Engineer: A tryptophan sits on a helix at this site, with a phenylalanine and a methionine nearby. The target is a SnoaL-like domain-containing protein: MSLYAKIKAAEDSRDVDAYLACLHDDFVFVRHQSGTEVTKAEWAPTVTAMMESSALEISKQRCLYENDDIMIEHQFMKFADGTSEAVLVVNHIKDGKIIRVETGATPIK

The starting binder is a nanobody: QVQLQESGGGLVQAGGSLRLSCAASGSGSSVPAEGWYRQAPGKQREFVAISFGDFIRKAGSVKGRFTISRDNAKNTVYLQMNSLEPEDTAVYYCNVFKRNDFYWGQGTQVTVSA

Modelled complex:
């Protein structure tokens, strides 16, 4: 099963443990504005809250490219406050796990 | 861009209470996920509490003592801290996740004396 397939399965089933298992121990989320890094320990509470909540909806998720070093996906996300975004996610891979995520999001209407 | 301003920190005796506020601007009236973290000297920043819609989760060390809440009209999130202990001494940061990005405030100092 590809890393994309594991991530999609975890998100579709809202399985936070399966999602977090796909992240490298040294995982960082890159803050778009500053370029500074948010650690796995800092990211995990946010993603846990969003995945366990029925208010988050992900639709039209696609893998644009994947090899052993990188996985790129595009998706639409609807959040608890009713806002929606088109989201492009670049996942850098090390040892079969995501070690760095960079995102871009475009608000929808 | 989202801008966050924490307030309400200060010096308090053990057993006391404080209410921290985090006012958000630049992102509209609400945010998808919002929370509180804290960092004691020489330690990594650690999770305290988070809300997303009606979902709330708190760190085990503060369960029963801290409460996260929101005033939508003021676009402000609160952290009510009761039964404070010296181990709660830290800089408290509010955090929001919006536009698939993290935003942090500047932090507010909470000092709990024995």
């Amino acid at each position: 099963m590809s890393l994309y397939a594991k991530i999609k399965a975890a998100e579709d089933s809202r399985d936070v443990d399966a999602y977090l298992a796909c992240l490298h121990d040294d995982f960082v989320f890159v803050r778009h504005q500053s370029g500074t890094e948010v650690t796995k320990a800092e990211w995990a509470p946010t993603v846990t809250a969003m995945m366990e909540s029925s208010a988050l909806e992900i639709s039209k998720q696609r893998c644009l490219y994947e090899n052993d070093d990188i996985m790129i996906e595009h998706q639409f996300m609807k959040f608890a406050d009713g806002t929606s975004e088109a989201v492009l996610v670049v996942n850098h891979i090390k040892d079969g796990k995501i070690i760095r995520v960079e995102t871009g999001a475009t608000p929808i209407k | 861009q989202v801008q966050l301003q924490e307030s309400g920190g200060g010096l308090v005796q053990a057993g006391g209470s404080l209410r921290l506020s985090c006012a958000a601007s630049g992102s509209g009236s609400s945010v998808p996920a919002e929370g509180w973290y804290r960092q004691a000297p020489g330690k990594q920043r650690e999770f305290v509490a988070i809300s997303f819609g009606d979902f709330i989760r708190k760190a085990g060390s503060v369960k029963g003592r801290f409460t996260i809440s929101r005033d939508n009209a003021k676009n402000t999130v609160y952290l009510q801290m009761n039964s404070l202990e010296p181990e709660d001494t830290a800089v408290y940061y509010c955090n929001v996740f919006k536009r698939n990005d993290f935003y942090w405030g500047q932090g507010t100092q909470v000092t709990v004396s024995a």

How does it meet that tryptophan?

Analyst: Its CDR3 rests F97 and F102 against the target's W43, while CDR2 lies along the stretch from T46 to L56. Numbering is sequential along each chain, not an antibody scheme. Every structure and binding effect here is computed by a prediction model, not measured.

Engineer: Mutations are all on the binder, and the starting design is our parent sequence. What does G53L do in CDR2, where glycine only grazes the target's A80?

Analyst: It gives a predicted loss. Leucine reaches the target's A55, but the binder's F52 loses that same contact, and CDR1 gives up a hydrogen bond to the target's D81. The added bulk may displace its neighbors.

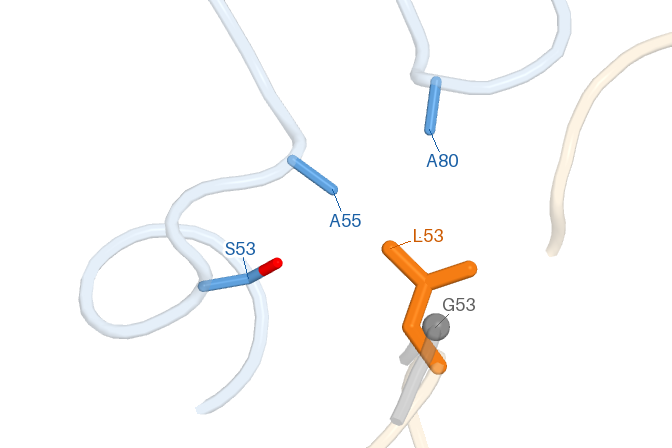
G53L near the target's S53, A55 and A80, with the old side chain gray, the new one orange and target residues blue. Each close-up shows one of several predicted models, with close polar atoms joined by dashes; the text counts only contacts that most of the models share.

Engineer: And F55Y? This CDR2 phenylalanine lies against the target's A49 and E52.

Analyst: A predicted gain, so it enters the parent sequence. Tyrosine keeps both contacts, adds the target's S53 and hydrogen-bonds to E52. A ring with a polar tip seems to suit this partly polar surface.

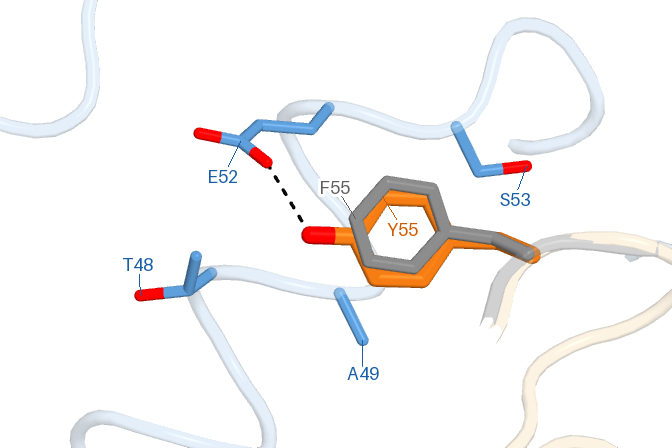
F55Y with the target's T48, A49, E52 and S53.

Engineer: Take I50Y/F97H. In CDR2, I50 touches the target's T46 and A49, while F97 meets its F29, W43, T46 and M50.

Analyst: The predicted loss is large, and the model finds no reliable placement for the binder. Tyrosine might crowd the helix, or histidine might be too polar for the hydrophobic patch. The pair leaves that unresolved.

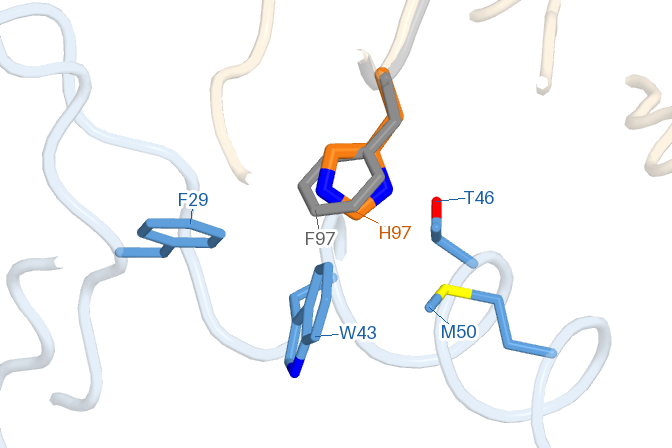
F97H with the target's F29, W43, T46 and M50.

Engineer: What about F102Y? The CDR3 ring contacts the target's F29, R31, V38, W43 and T46, and its backbone bonds to R31.

Analyst: That brings a predicted loss. Tyrosine forms hydrogen bonds with the target's S34 and the backbone of E42, but leaves F29 and W43. Accommodating the hydroxyl probably draws the ring away from its aromatic partners.

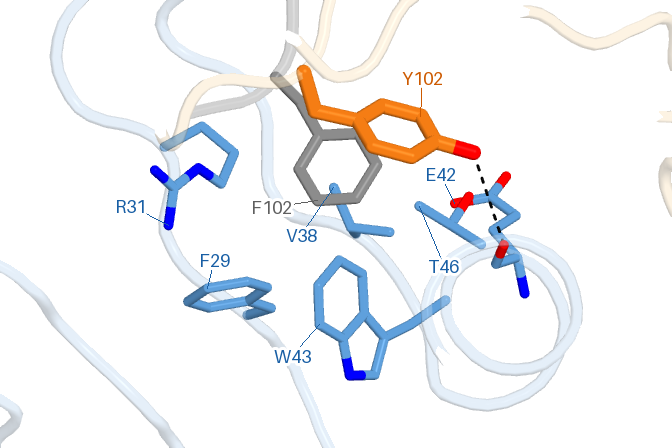
F102Y among the target's F29, R31, V38, E42, W43 and T46.

Engineer: In CDR2, R57 leans on the target's T48. How does R57H fare?

Analyst: It comes out as a predicted loss. Histidine has no lasting target contact, and the binder's Y55 slips off the target's S53. The cost may come partly from disturbing that neighbor.

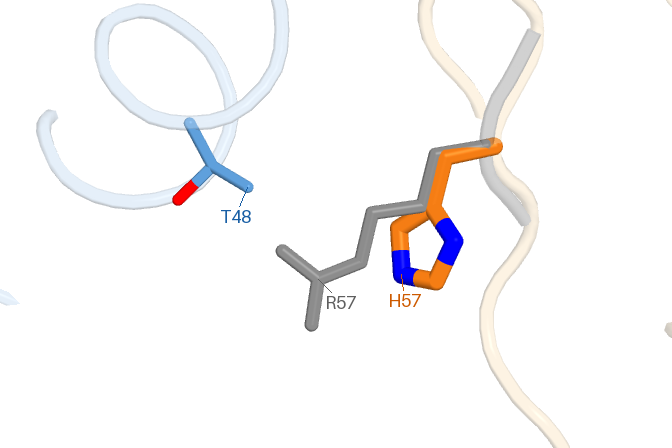
R57H beside the target's T48.

Engineer: N95D/Y103G changes two CDR3 residues. N95 only brushes the target's T46, and Y103 now makes just glancing contact with its R31 and Q33.

Analyst: Together they produce a predicted loss. The aspartate forms a salt bridge with the target's R31, yet glycine offers almost no contact, and framework Y37 stops packing against the target's E42. Glycine might loosen the loop, though either mutation could be responsible.

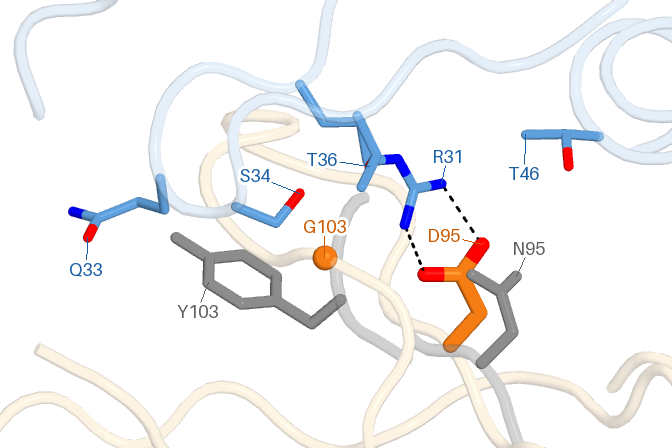
N95D/Y103G with the target's R31, Q33, S34, T36 and T46.

Engineer: In CDR1, V31 skims the target's D81 and A33 has no consistent contact. What happens with V31K/A33V?

Analyst: The pair earns a predicted gain, and both join the parent sequence. Lysine still only skims D81, while valine now packs against the target's T46 and M50. The binder's I50 also reaches the target's P45, although CDR1 loses contacts with D81 and F79. Filling space beside the helix is a plausible reason, but neither mutation is tested alone.

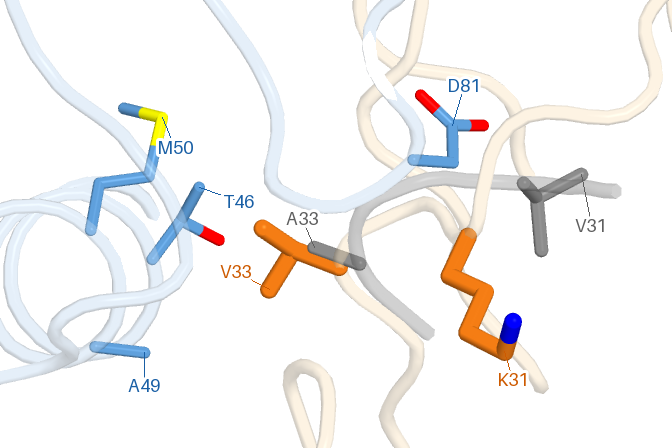
V31K/A33V with the target's T46, A49, M50 and D81.

Engineer: Consider Y55M/Y103K. Y55 covers the target's A49, E52 and S53 and bonds to E52. In this parent sequence, Y103 both packs against and bonds to the target's Q33.

Analyst: Here the model gives a large predicted loss. Methionine keeps the packing partners without the hydrogen bond, while lysine keeps its hydrogen bond without the packing. The binder's V33, Y37 and I50 also lose helix contacts. Replacing both rings with flexible chains may unsettle the wider fit.

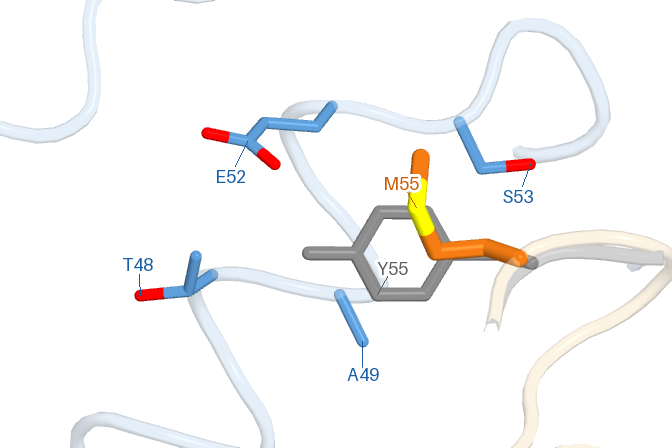
Y55M with the target's T48, A49, E52 and S53.

Engineer: And S30E, where the CDR1 serine hardly reaches the target's D81 and T83?

Analyst: Predicted binding is essentially unchanged, and the parent sequence stays. Glutamate finds no stable partner, which suggests this position now contributes little.

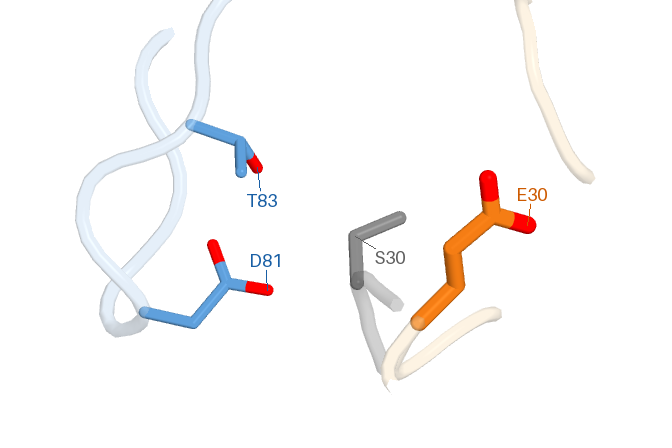
S30E near the target's D81 and T83.

Engineer: What of F52Y/Y103S? In CDR2, F52 nestles among the target's A49, M50, S53, A55, L56 and F79, while Y103 holds its Q33.

Analyst: The result is a predicted loss. Y52 bonds to the backbone of the target's A80 but leaves A55, L56 and F79, and serine lets go of Q33. Trading hydrophobic packing for a hydrogen bond looks costly, though the serine could share the blame.

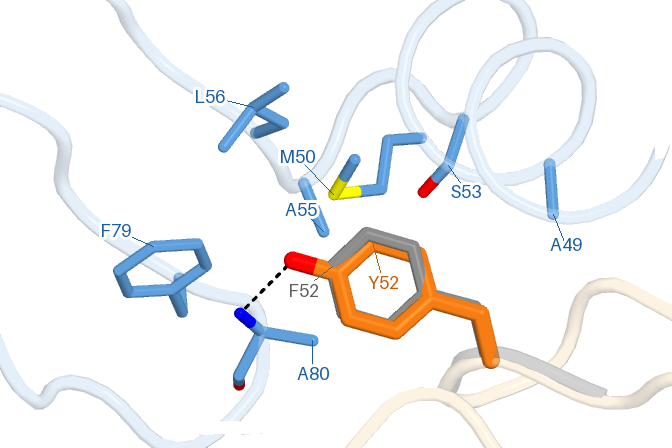
F52Y with the target's A49, M50, S53, A55, L56, F79 and A80.

Engineer: How about F97Y, at the ring touching the target's F29, W43, T46 and M50?

Analyst: A predicted loss, even though tyrosine keeps all those partners. Nearby, the binder's D101 gains a salt bridge to the target's R31 but loses its bond to H32's backbone. The binder's N100 loses packing on the target's V87 and a bond to T103. The hydroxyl may shift the tip of CDR3.

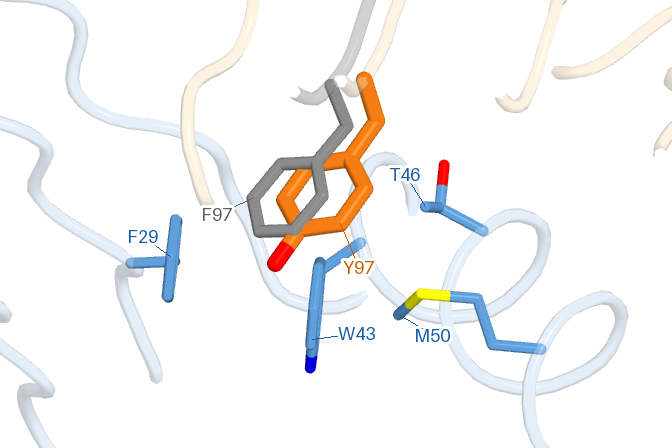
F97Y against the target's F29, W43, T46 and M50.

Engineer: Suppose it comes as F97Y/D101T. F97 has the same partners, and D101 packs on the target's R31 and H32 and bonds to the backbone of H32 and Q33.

Analyst: That is also a predicted loss against the parent sequence. Tyrosine again keeps its contacts, but threonine retains only R31. Aspartate probably suits those backbone groups better, although F97Y is unfavorable alone, so threonine's share is uncertain.

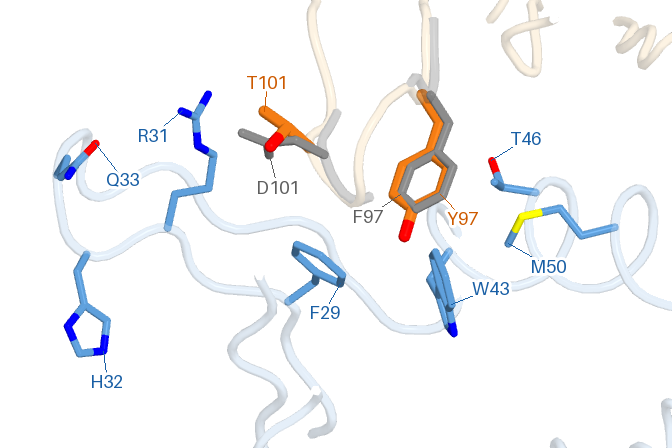
F97Y/D101T with the target's F29, R31, H32, Q33, W43, T46 and M50.

Engineer: I50 now rests on the target's P45, T46 and A49. What does I50R do?

Analyst: It causes a large predicted loss. Arginine hydrogen-bonds to T46 but gives up P45, as does the binder's Y37, and the binder's Y55 loses its bond to the target's E52. A new salt bridge from the binder's R57 to E52 does not compensate. A long, charged chain probably fits poorly this close to the helix.

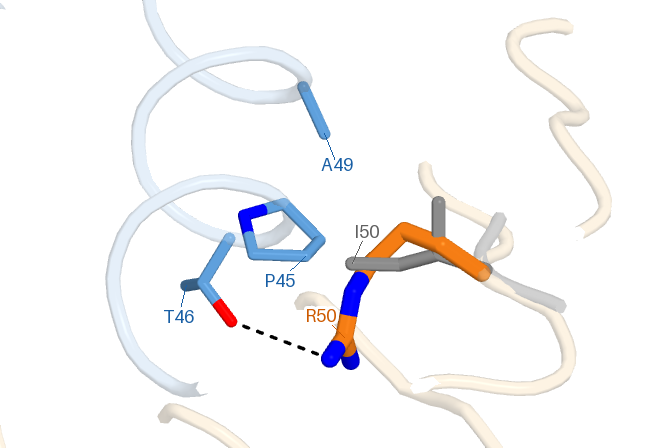
I50R beside the target's P45, T46 and A49.

Engineer: And F52W, in the pocket formed by the target's A49, M50, S53, A55, L56 and F79?

Analyst: The model calls it a predicted loss. Tryptophan keeps most of the pocket but loses A49, and the binder's V33 parts from the target's M50. The larger ring seems to nudge the surrounding fit out of place.

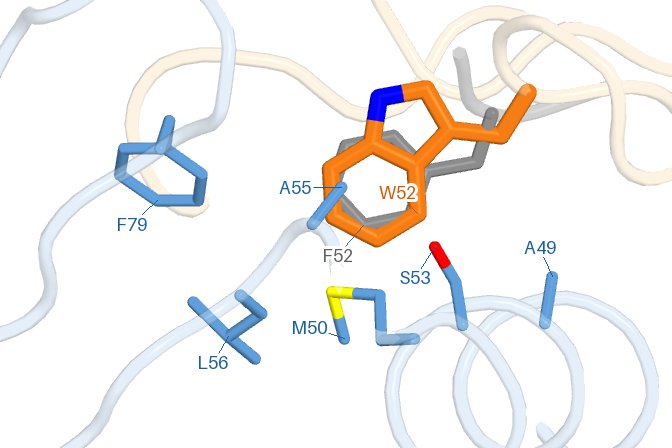
F52W among the target's A49, M50, S53, A55, L56 and F79.

Engineer: Y55Q replaces the tyrosine that lies on the target's A49, E52 and S53 and bonds to E52. How does that design do?

Analyst: It shows a predicted loss. Glutamine has the same packing partners but bonds to E52's backbone instead. The binder's D54 gains hydrogen bonds, while its Y37 loses the target's P45. Polar contacts apparently cannot replace the flat ring.

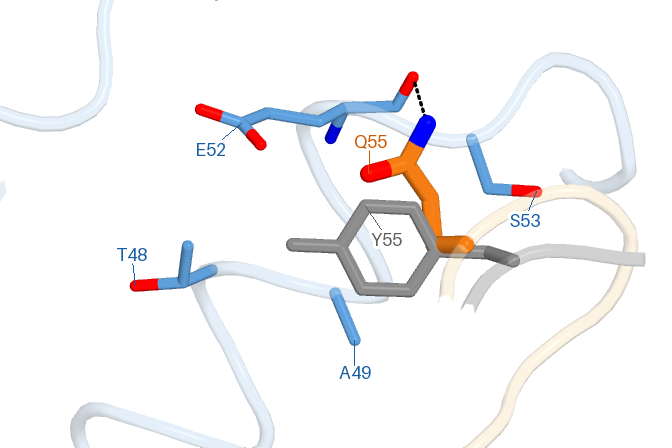
Y55Q with the target's T48, A49, E52 and S53.

Engineer: What about Y55F/R57D? Y55 has those same contacts, and R57 by now only grazes the target's P45 and T48.

Analyst: There is no clear predicted gain or loss, so the parent sequence stands. Phenylalanine keeps the packing without the hydrogen bond, and aspartate makes no persistent contact. This suggests that the ring matters more than its hydroxyl and that arginine is dispensable here, although the mutations could offset each other.

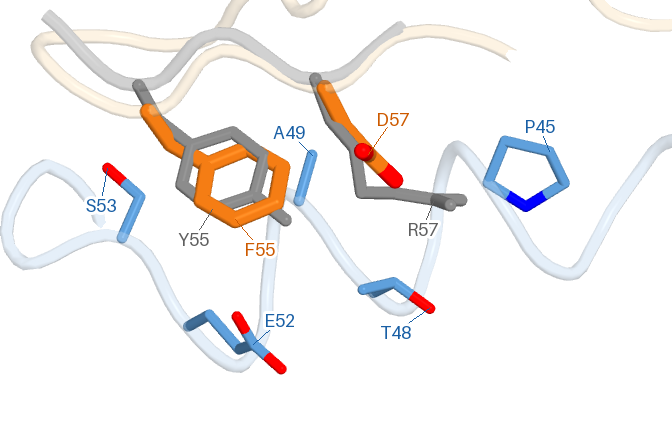
Y55F/R57D with the target's P45, T48, A49, E52 and S53.

Engineer: In CDR1, S29 scarcely meets the target's D81, and P32 no longer has a regular partner. What comes of S29Q/P32N?

Analyst: A predicted gain, and the parent sequence takes both. Neither new residue holds a target contact, and the binder's N100 loses a backbone hydrogen bond to the target's T103. The contacts do not explain this result.

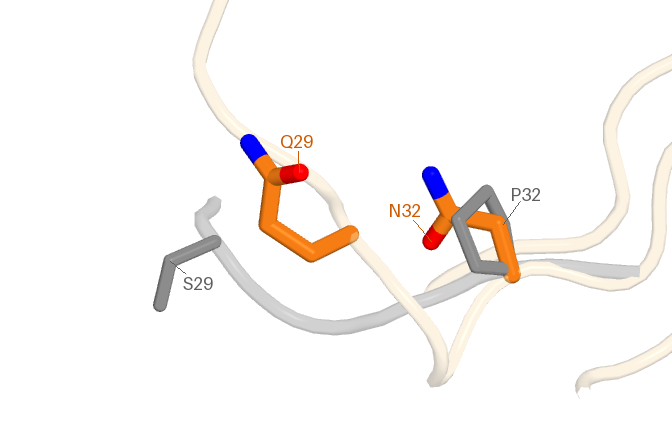
S29Q/P32N, with the old binder laid onto the new pose and no target residue close enough to draw.

Engineer: And R99K/Y103Q in CDR3? R99 lies against the target's P107, and Y103 packs on and bonds to its Q33.

Analyst: This design yields a predicted loss. Lysine preserves the P107 contact, whereas glutamine leaves Q33 and only brushes the target's R31. Losing Q33 is a plausible cause, but the two mutations are not separated.

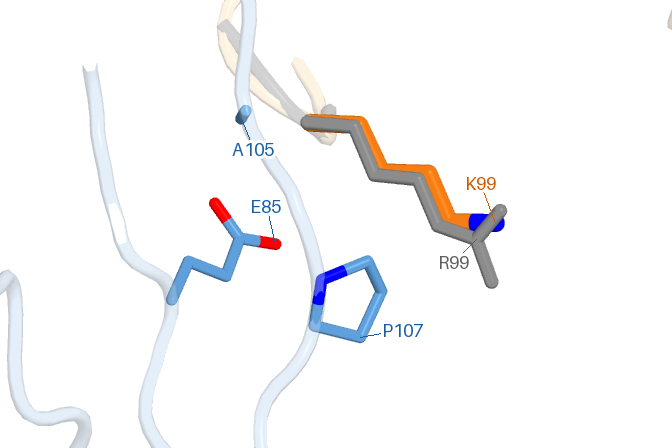
R99K with the target's E85, A105 and P107.

Engineer: Which design is best overall?

Analyst: The one carrying S29Q/V31K/P32N/A33V/F55Y, which has a large predicted gain over the start and a confidently modelled interface. Its sequence is: QVQLQESGGGLVQAGGSLRLSCAASGSGQSKNVEGWYRQAPGKQREFVAISFGDYIRKAGSVKGRFTISRDNAKNTVYLQMNSLEPEDTAVYYCNVFKRNDFYWGQGTQVTVSA

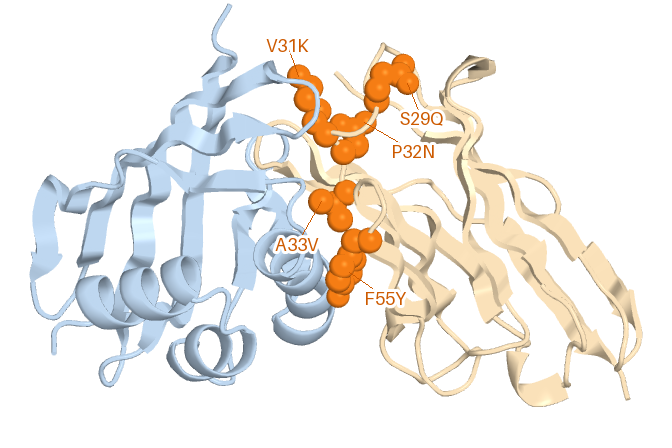
The whole final complex, with the target pale blue, the binder pale orange and side chains that differ from the start as orange spheres.

Engineer: So what does this target want from a binder?

Analyst: The predictions favor phenylalanines at binder positions 97 and 102 against the target's F29 and W43, and another at 52 beside its M50, L56 and F79. Along the helix they favor compact hydrophobic residues, the binder's I50 and probably V33, plus an aromatic ring at 55, with tyrosine able to bond to the target's E52.

Around that core, the best model keeps the binder's D101 and Y103 at the target's H32 and Q33, and framework Y37 and R45 at its E42. Every design replacing Y103 shows a predicted loss, though always alongside another mutation.

The predictions argue against hydroxyls on the binder's rings at 97 and 102, a larger ring at 52, leucine at 53, arginine at 50, histidine at 57 and flexible chains at 55. A new hydrogen bond or salt bridge seldom appears to repay the packing it disturbs.